Substitutions in a minibinder against phosphoribosyl-ATP pyrophosphatase

The target was phosphoribosyl-ATP pyrophosphatase, an enzyme of histidine biosynthesis. The site lay on its helices and was rich in charged residues. All structures and binding effects described here came from modelling, and experiments might show otherwise.

Target sequence: MDYLQELWEVILNRVKNPREGSYTSKIAMKGKGYAARKVGEEAVEVIVAALEEGKDSLVYEAADLIYHLMVLLAISGVSWEEVVKELESRARHRGGGSAGSGG

Starting binder, a 94-residue minibinder: GPGGRPTSDITAEEIAALFEKMLEVDEAHQRRLREEGIPPDIEAKSELNDLLYDAAIEFLNARGYDLVPGSAEAITVFRQILLLYRIYKARLAQ

Here is the predicted structure of the unmutated complex.
Amino acid sequence: MDYLQELWEVILNRVKNPREGSYTSKIAMKGKGYAARKVGEEAVEVIVAALEEGKDSLVYEAADLIYHLMVLLAISGVSWEEVVKELESRARHRGGGSAGSGG
Amino acid sequence: GPGGRPTSDITAEEIAALFEKMLEVDEAHQRRLREEGIPPDIEAKSELNDLLYDAAIEFLNARGYDLVPGSAEAITVFRQILLLYRIYKARLAQ
Repeated sequence: MDYLQELWEVILNRVKNPREGSYTSKIAMKGKGYAARKVGEEAVEVIVAALEEGKDSLVYEAADLIYHLMVLLAISGVSWEEVVKELESRARHRGGGSAGSGG
Repeated sequence: GPGGRPTSDITAEEIAALFEKMLEVDEAHQRRLREEGIPPDIEAKSELNDLLYDAAIEFLNARGYDLVPGSAEAITVFRQILLLYRIYKARLAQ
């Protein structure tokens, strides 16, 4: 199990079983619209980090975006696994004849 | 909203005044974190953006834009303002 899957499972648990003091649980209690706004805000931070700041900021903000996206998915009843499966399906359709040796 | 000024009417003068207000909110938030010993973590950053959202909506509604908090219109216009503000703030740090 990779770390993103581990993170997903923690997030899903905090959404389904709210815990006092948990930021994830606070977002879930505020609802899907609030969670969606947080995804949009973090997308702005990624853009600014990439264009105006630096690599360390970009890594930080990209991690925050992934986190908030996972929270929105959990609230919406969509699993991280479903997103990964969709991406895998796209790669299999694109890659069906392109594997070269030595590449 | 339906009866308010369209957000395409927001002027450069209004944006400049809004940024001054947003900077005040930002600095007050940073001072509060220091005074209370709160680390500037993901939750503290999220709280700042909540305060900036509220300030921006209040500022625009005082000028007749009639944005409904939580609506797609309010969230969308705030995202655009936040982008411009964060670029502005990043360049001030230079």

In the starting model, binder helix 2 faced the target's Tyr23, a basic cluster of Lys30, Arg37 and Lys38, and the stretch from Glu61 to His68. Binder helix 3 ran from the target's Arg37 past Val44, Ile47 and Val48 to Glu52 and Glu53. Each round tested a substitution in the reference, meaning the best design so far.

1. Engineered into the reference, D50E was predicted to loosen binding greatly. Binder Asp50, on helix 2, had formed salt bridges with the target's Lys30, Arg37 and Lys38 and a hydrogen bond to Tyr34. Glutamate kept only the Lys30 bridge and packing against Tyr34, and binder Ser46 stopped packing against Lys38. The charge was unchanged, so the extra methylene probably put the carboxylate out of register with the cluster.

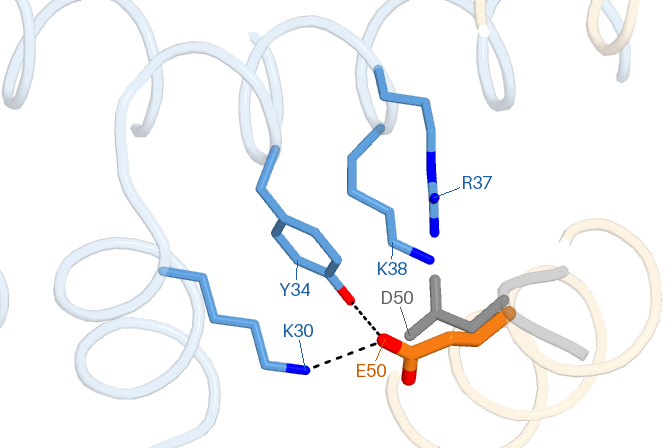
D50E near target Lys30, Tyr34, Arg37 and Lys38, with the old side chain in gray, the new one in orange and target residues in blue. The close-ups each come from a single predicted structure, whose polar contacts are dashed; the text counts only contacts that most of the models share.

2. The computed effect of A90R on binding, judged against the reference, was neutral. Binder Ala90, on helix 3, had only grazed the target's Val48, Glu52 and Glu53. Arginine added a salt bridge to Glu53 and a hydrogen bond to the Glu52 backbone, but binder Leu83 and Ile87 lost their packing against target Ile47 and Glu52, respectively. Gains and losses may have cancelled, and alanine stayed.

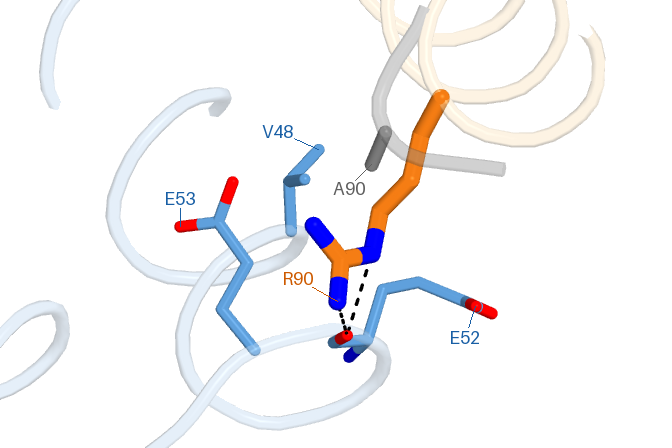
A90R beside target Val48, Glu52 and Glu53.

3. Versus the reference, the E43F variant was predicted to be much the weaker binder. Binder Glu43, on helix 2, had rested against target Tyr23 and paired with Lys26. Phenylalanine still reached Tyr23 but could not form the salt bridge, and binder Ser46 again lost its packing against target Lys38. An aromatic ring was apparently a poor exchange for the charge pair.

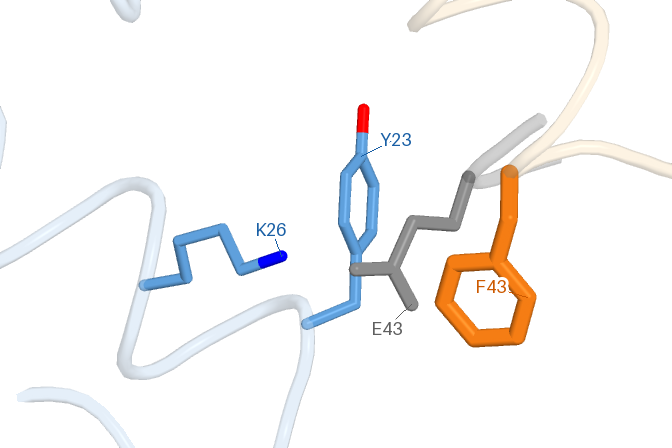
E43F with target Tyr23 and Lys26.

4. The A90P mutant looked like a wash in the predictions. Proline made no steady contact with the target, and binder Ile87 and Arg91 lost their packing and salt bridge, respectively, with target Glu52. Since proline usually disturbs a helix, this tolerance suggested that the end of helix 3 contributed little. The reference was unchanged.

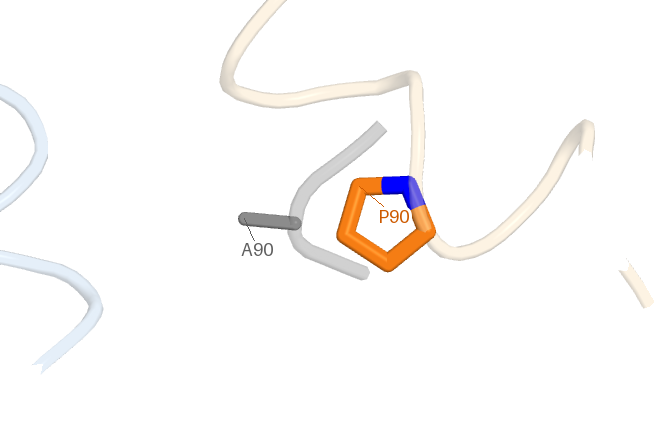
A90P, with the old binder laid onto the new pose and no target residue close enough to draw.

5. Introduced into the reference, L83A weakened predicted binding. Binder Leu83, on helix 3, had covered the target's Val44 and Ile47, whereas alanine reached only Val44. The smaller side chain probably buried less of this hydrophobic patch.

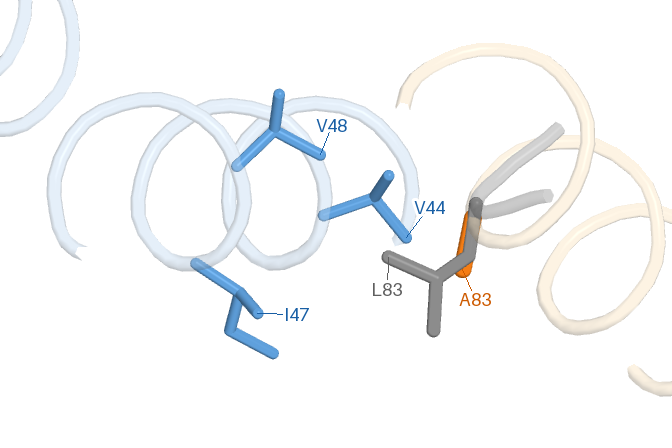
L83A facing target Val44, Ile47 and Val48.

6. The effect of L83E on modelled binding was a large reduction. The variant could not be placed on the target with confidence, so its contacts were unknown. A carboxylate against target Val44 and Ile47 would have had to shed water without gaining a partner. Together with the alanine result, this suggested that binder position 83 needed nonpolar bulk, and leucine stayed.

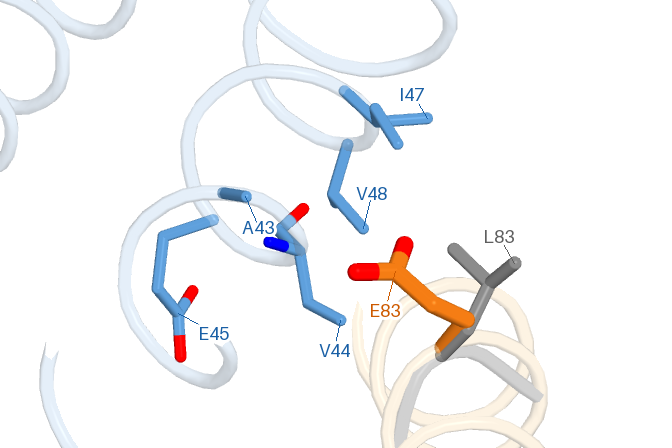
L83E laid onto the earlier design's pose, with target Ala43, Val44, Glu45, Ile47 and Val48.

7. Versus the reference, the I42S variant was expected to be the weaker binder. Binder Ile42, on helix 2, had nestled among the target's Tyr23, Asp64, Tyr67 and His68. Serine traded that packing for hydrogen bonds to Asp64 and, through backbone, to Tyr60, while binder Ser46 lost its packing against target Lys38. The polar contacts apparently could not replace a close fit in this largely aromatic pocket.

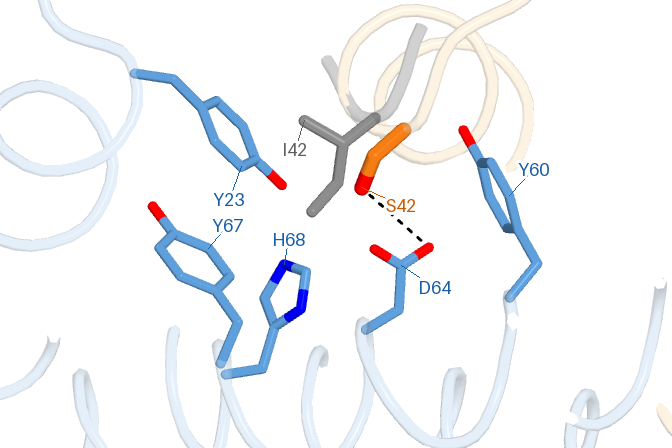
I42S among target Tyr23, Tyr60, Asp64, Tyr67 and His68.

8. The L51A mutant looked no better or worse than the reference in the model. Neither leucine nor alanine at this position on binder helix 2 touched the target steadily, which probably explained the indifference. The substitution was not kept.

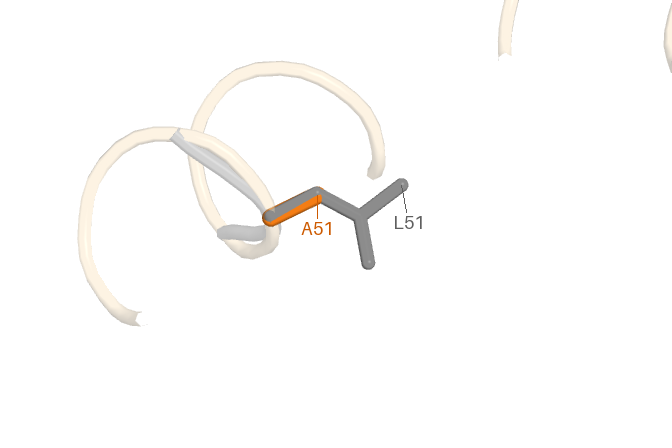
L51A, with no target residue close enough to draw.

9. Built into the reference, S46T sharply loosened predicted binding. Binder Ser46, on helix 2, had packed against and hydrogen-bonded to target Tyr23 and Lys38. Threonine kept most of this, including the backbone hydrogen bond with Lys38, but lost the side-chain bond to that lysine. The contact change was small for so large an effect. The added methyl may have crowded a tight spot and turned the hydroxyl away.

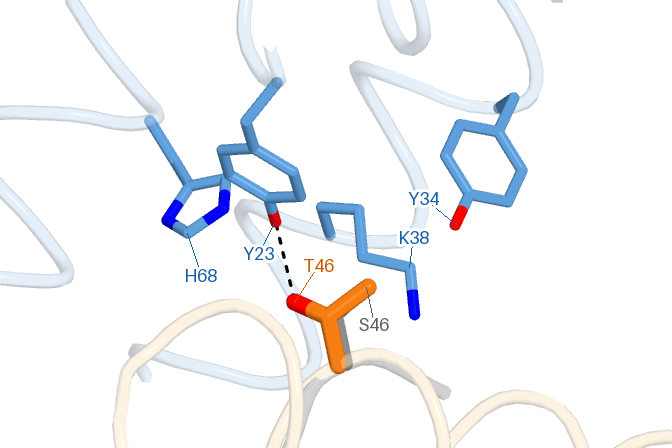
S46T with target Tyr23, Tyr34, Lys38 and His68.

10. The predicted effect of D50S on binding was a reduction. Serine hydrogen-bonded to the target's Tyr34, Arg37 and Lys38, and binder Asn49 gained a hydrogen bond to target Glu45, but the aspartate's salt bridges were gone. The penalty was milder than with glutamate, suggesting that a short side chain preserved the geometry and a negative charge added to it. Asp50, which offered both, stayed.

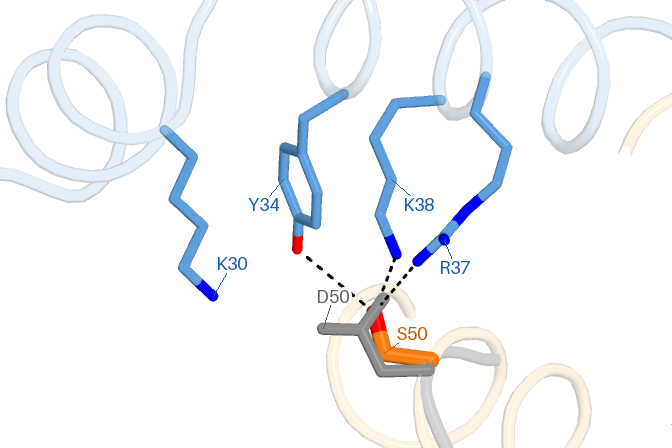
D50S near target Lys30, Tyr34, Arg37 and Lys38.

11. Versus the reference, the I75R variant was predicted to be the stronger binder. At this position on binder helix 3, both isoleucine and arginine packed against target Arg37, and the only other change was that binder Leu83 lost touch with target Ile47. The contacts did not explain the gain. I75R was carried forward in the new reference.

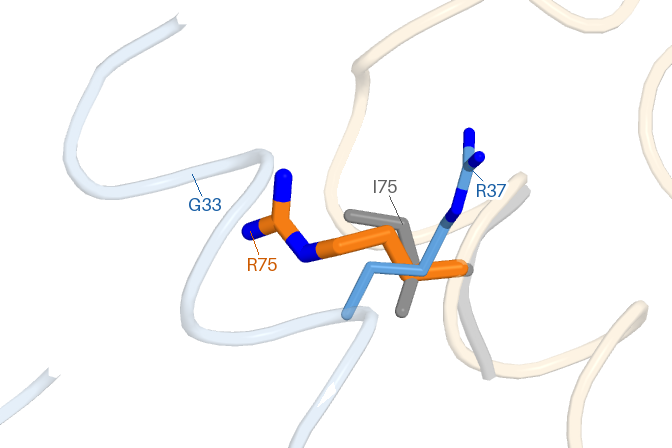
I75R beside target Gly33 and Arg37.

12. The Y53Q mutant looked like a long step backward in the predictions. Binder Tyr53, on helix 2, had lain against target Arg37. Glutamine did too, but binder Asp50 lost its salt bridge to target Lys30. An aromatic ring can stack against a guanidinium group, and here it may also have steadied the neighbouring charge network.

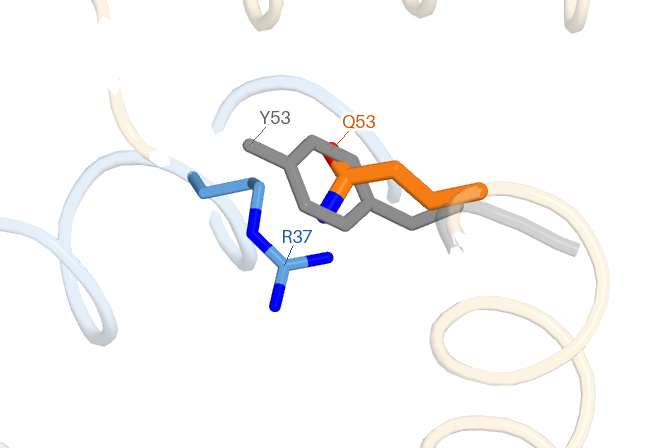
Y53Q against target Arg37.

13. Engineered into the reference, I42L was predicted to loosen binding. Leucine touched the same target residues as isoleucine, namely Tyr23, Asp64, Tyr67 and His68, so the contacts gave no explanation. With serine also disfavored, the pocket seemed to prefer the particular β-branched shape of isoleucine, which was retained.

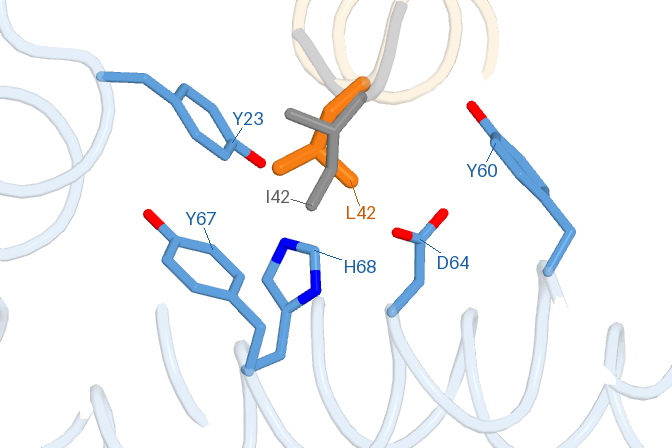
I42L among target Tyr23, Tyr60, Asp64, Tyr67 and His68.

14. The computed effect of Y53E on binding was a large reduction. The new binder glutamate formed a salt bridge with target Arg37 but sat close to the like charge of target Glu41. Binder Asp50 lost its bridges to Lys30 and Arg37, and binder Asn49 stopped packing against Glu41. Repulsion and competition for Arg37 may have contributed, but neutral glutamine had also fared badly, so loss of the ring was the likelier common cause.

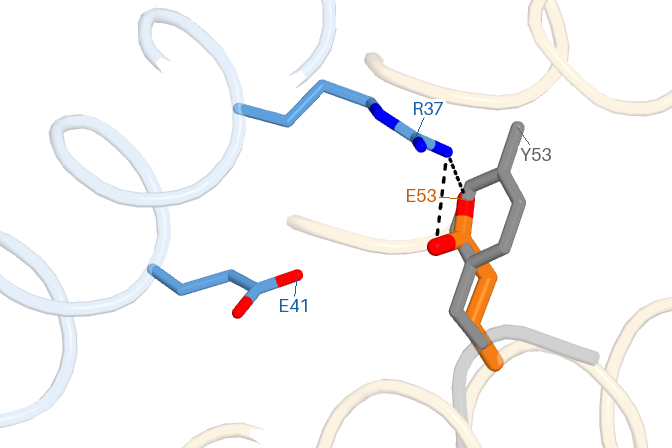
Y53E with target Arg37 and Glu41.

15. Versus the reference, the V68E variant was expected to be an equally good binder. Position 68 lay in a binder loop, where neither valine nor glutamate made steady contact with the target. The added charge presumably had little to act on, and valine stayed.

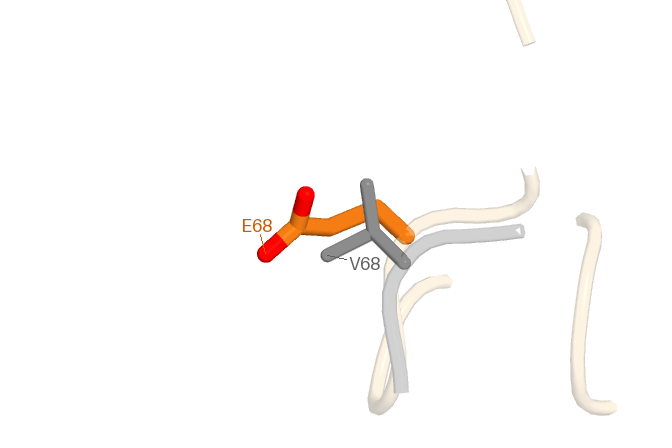
V68E, with no target residue close enough to draw.

16. The R79L mutant looked like an improvement in the predictions. In the reference, binder Arg79 on helix 3 had packed against target Gly40 without forming a salt bridge. Leucine packed against both Gly40 and Glu41, and binder Arg86 gained contact with target Val44. Glycine leaves a shallow hollow on a helix, which a compact nonpolar side chain probably suited better than an unpaired charge. R79L was carried forward.

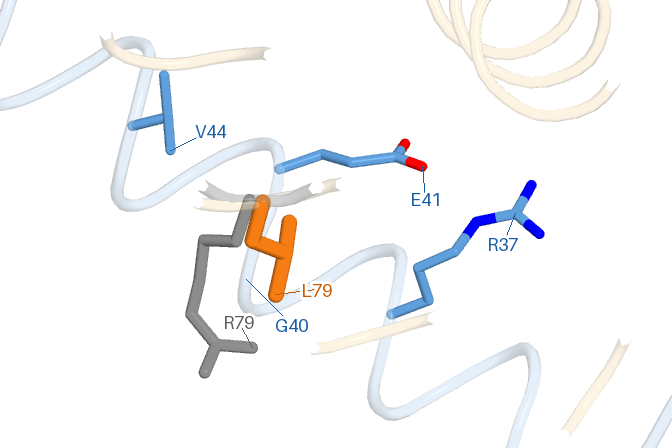
R79L with target Arg37, Gly40, Glu41 and Val44.

The best design overall was I75R+R79L. It was predicted to bind far better than the starting design, and its interface was modelled with confidence. In that model binder Arg75 lay against target Gly33 as well as Arg37, and binder Leu83 again reached target Ile47.

Final binder: GPGGRPTSDITAEEIAALFEKMLEVDEAHQRRLREEGIPPDIEAKSELNDLLYDAAIEFLNARGYDLVPGSAEARTVFLQILLLYRIYKARLAQ

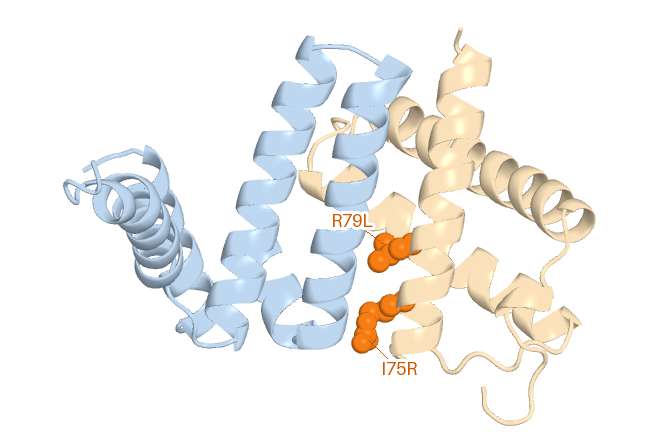
The final complex, with the target in pale blue, the binder in pale orange and the side chains that differ from the start as orange spheres.

For this target, the predictions favored a closely fitted helix 2 on the binder. They preferred isoleucine at 42 in the pocket formed by target Tyr23, Asp64, Tyr67 and His68, an acid at 43 for Lys26, and a small serine at 46 against Tyr23 and Lys38. They also favored a short acid at 50 for Lys30, Arg37 and Lys38, and the tyrosine ring at 53 against Arg37. On binder helix 3 they favored arginine at 75, for unclear reasons, leucine at 79 over target Gly40 and Glu41, and leucine at 83 over Val44 and Ile47. The substitutions tried at binder positions 51, 68 and 90 made little difference.

The predictions argued against shrinking or charging binder position 83, removing the charge at 43 or 50, and replacing the ring at 53 with a polar side chain. Even conservative exchanges were disfavored at 42, 46 and 50, and a new salt bridge brought no predicted gain when existing contacts were lost along with it.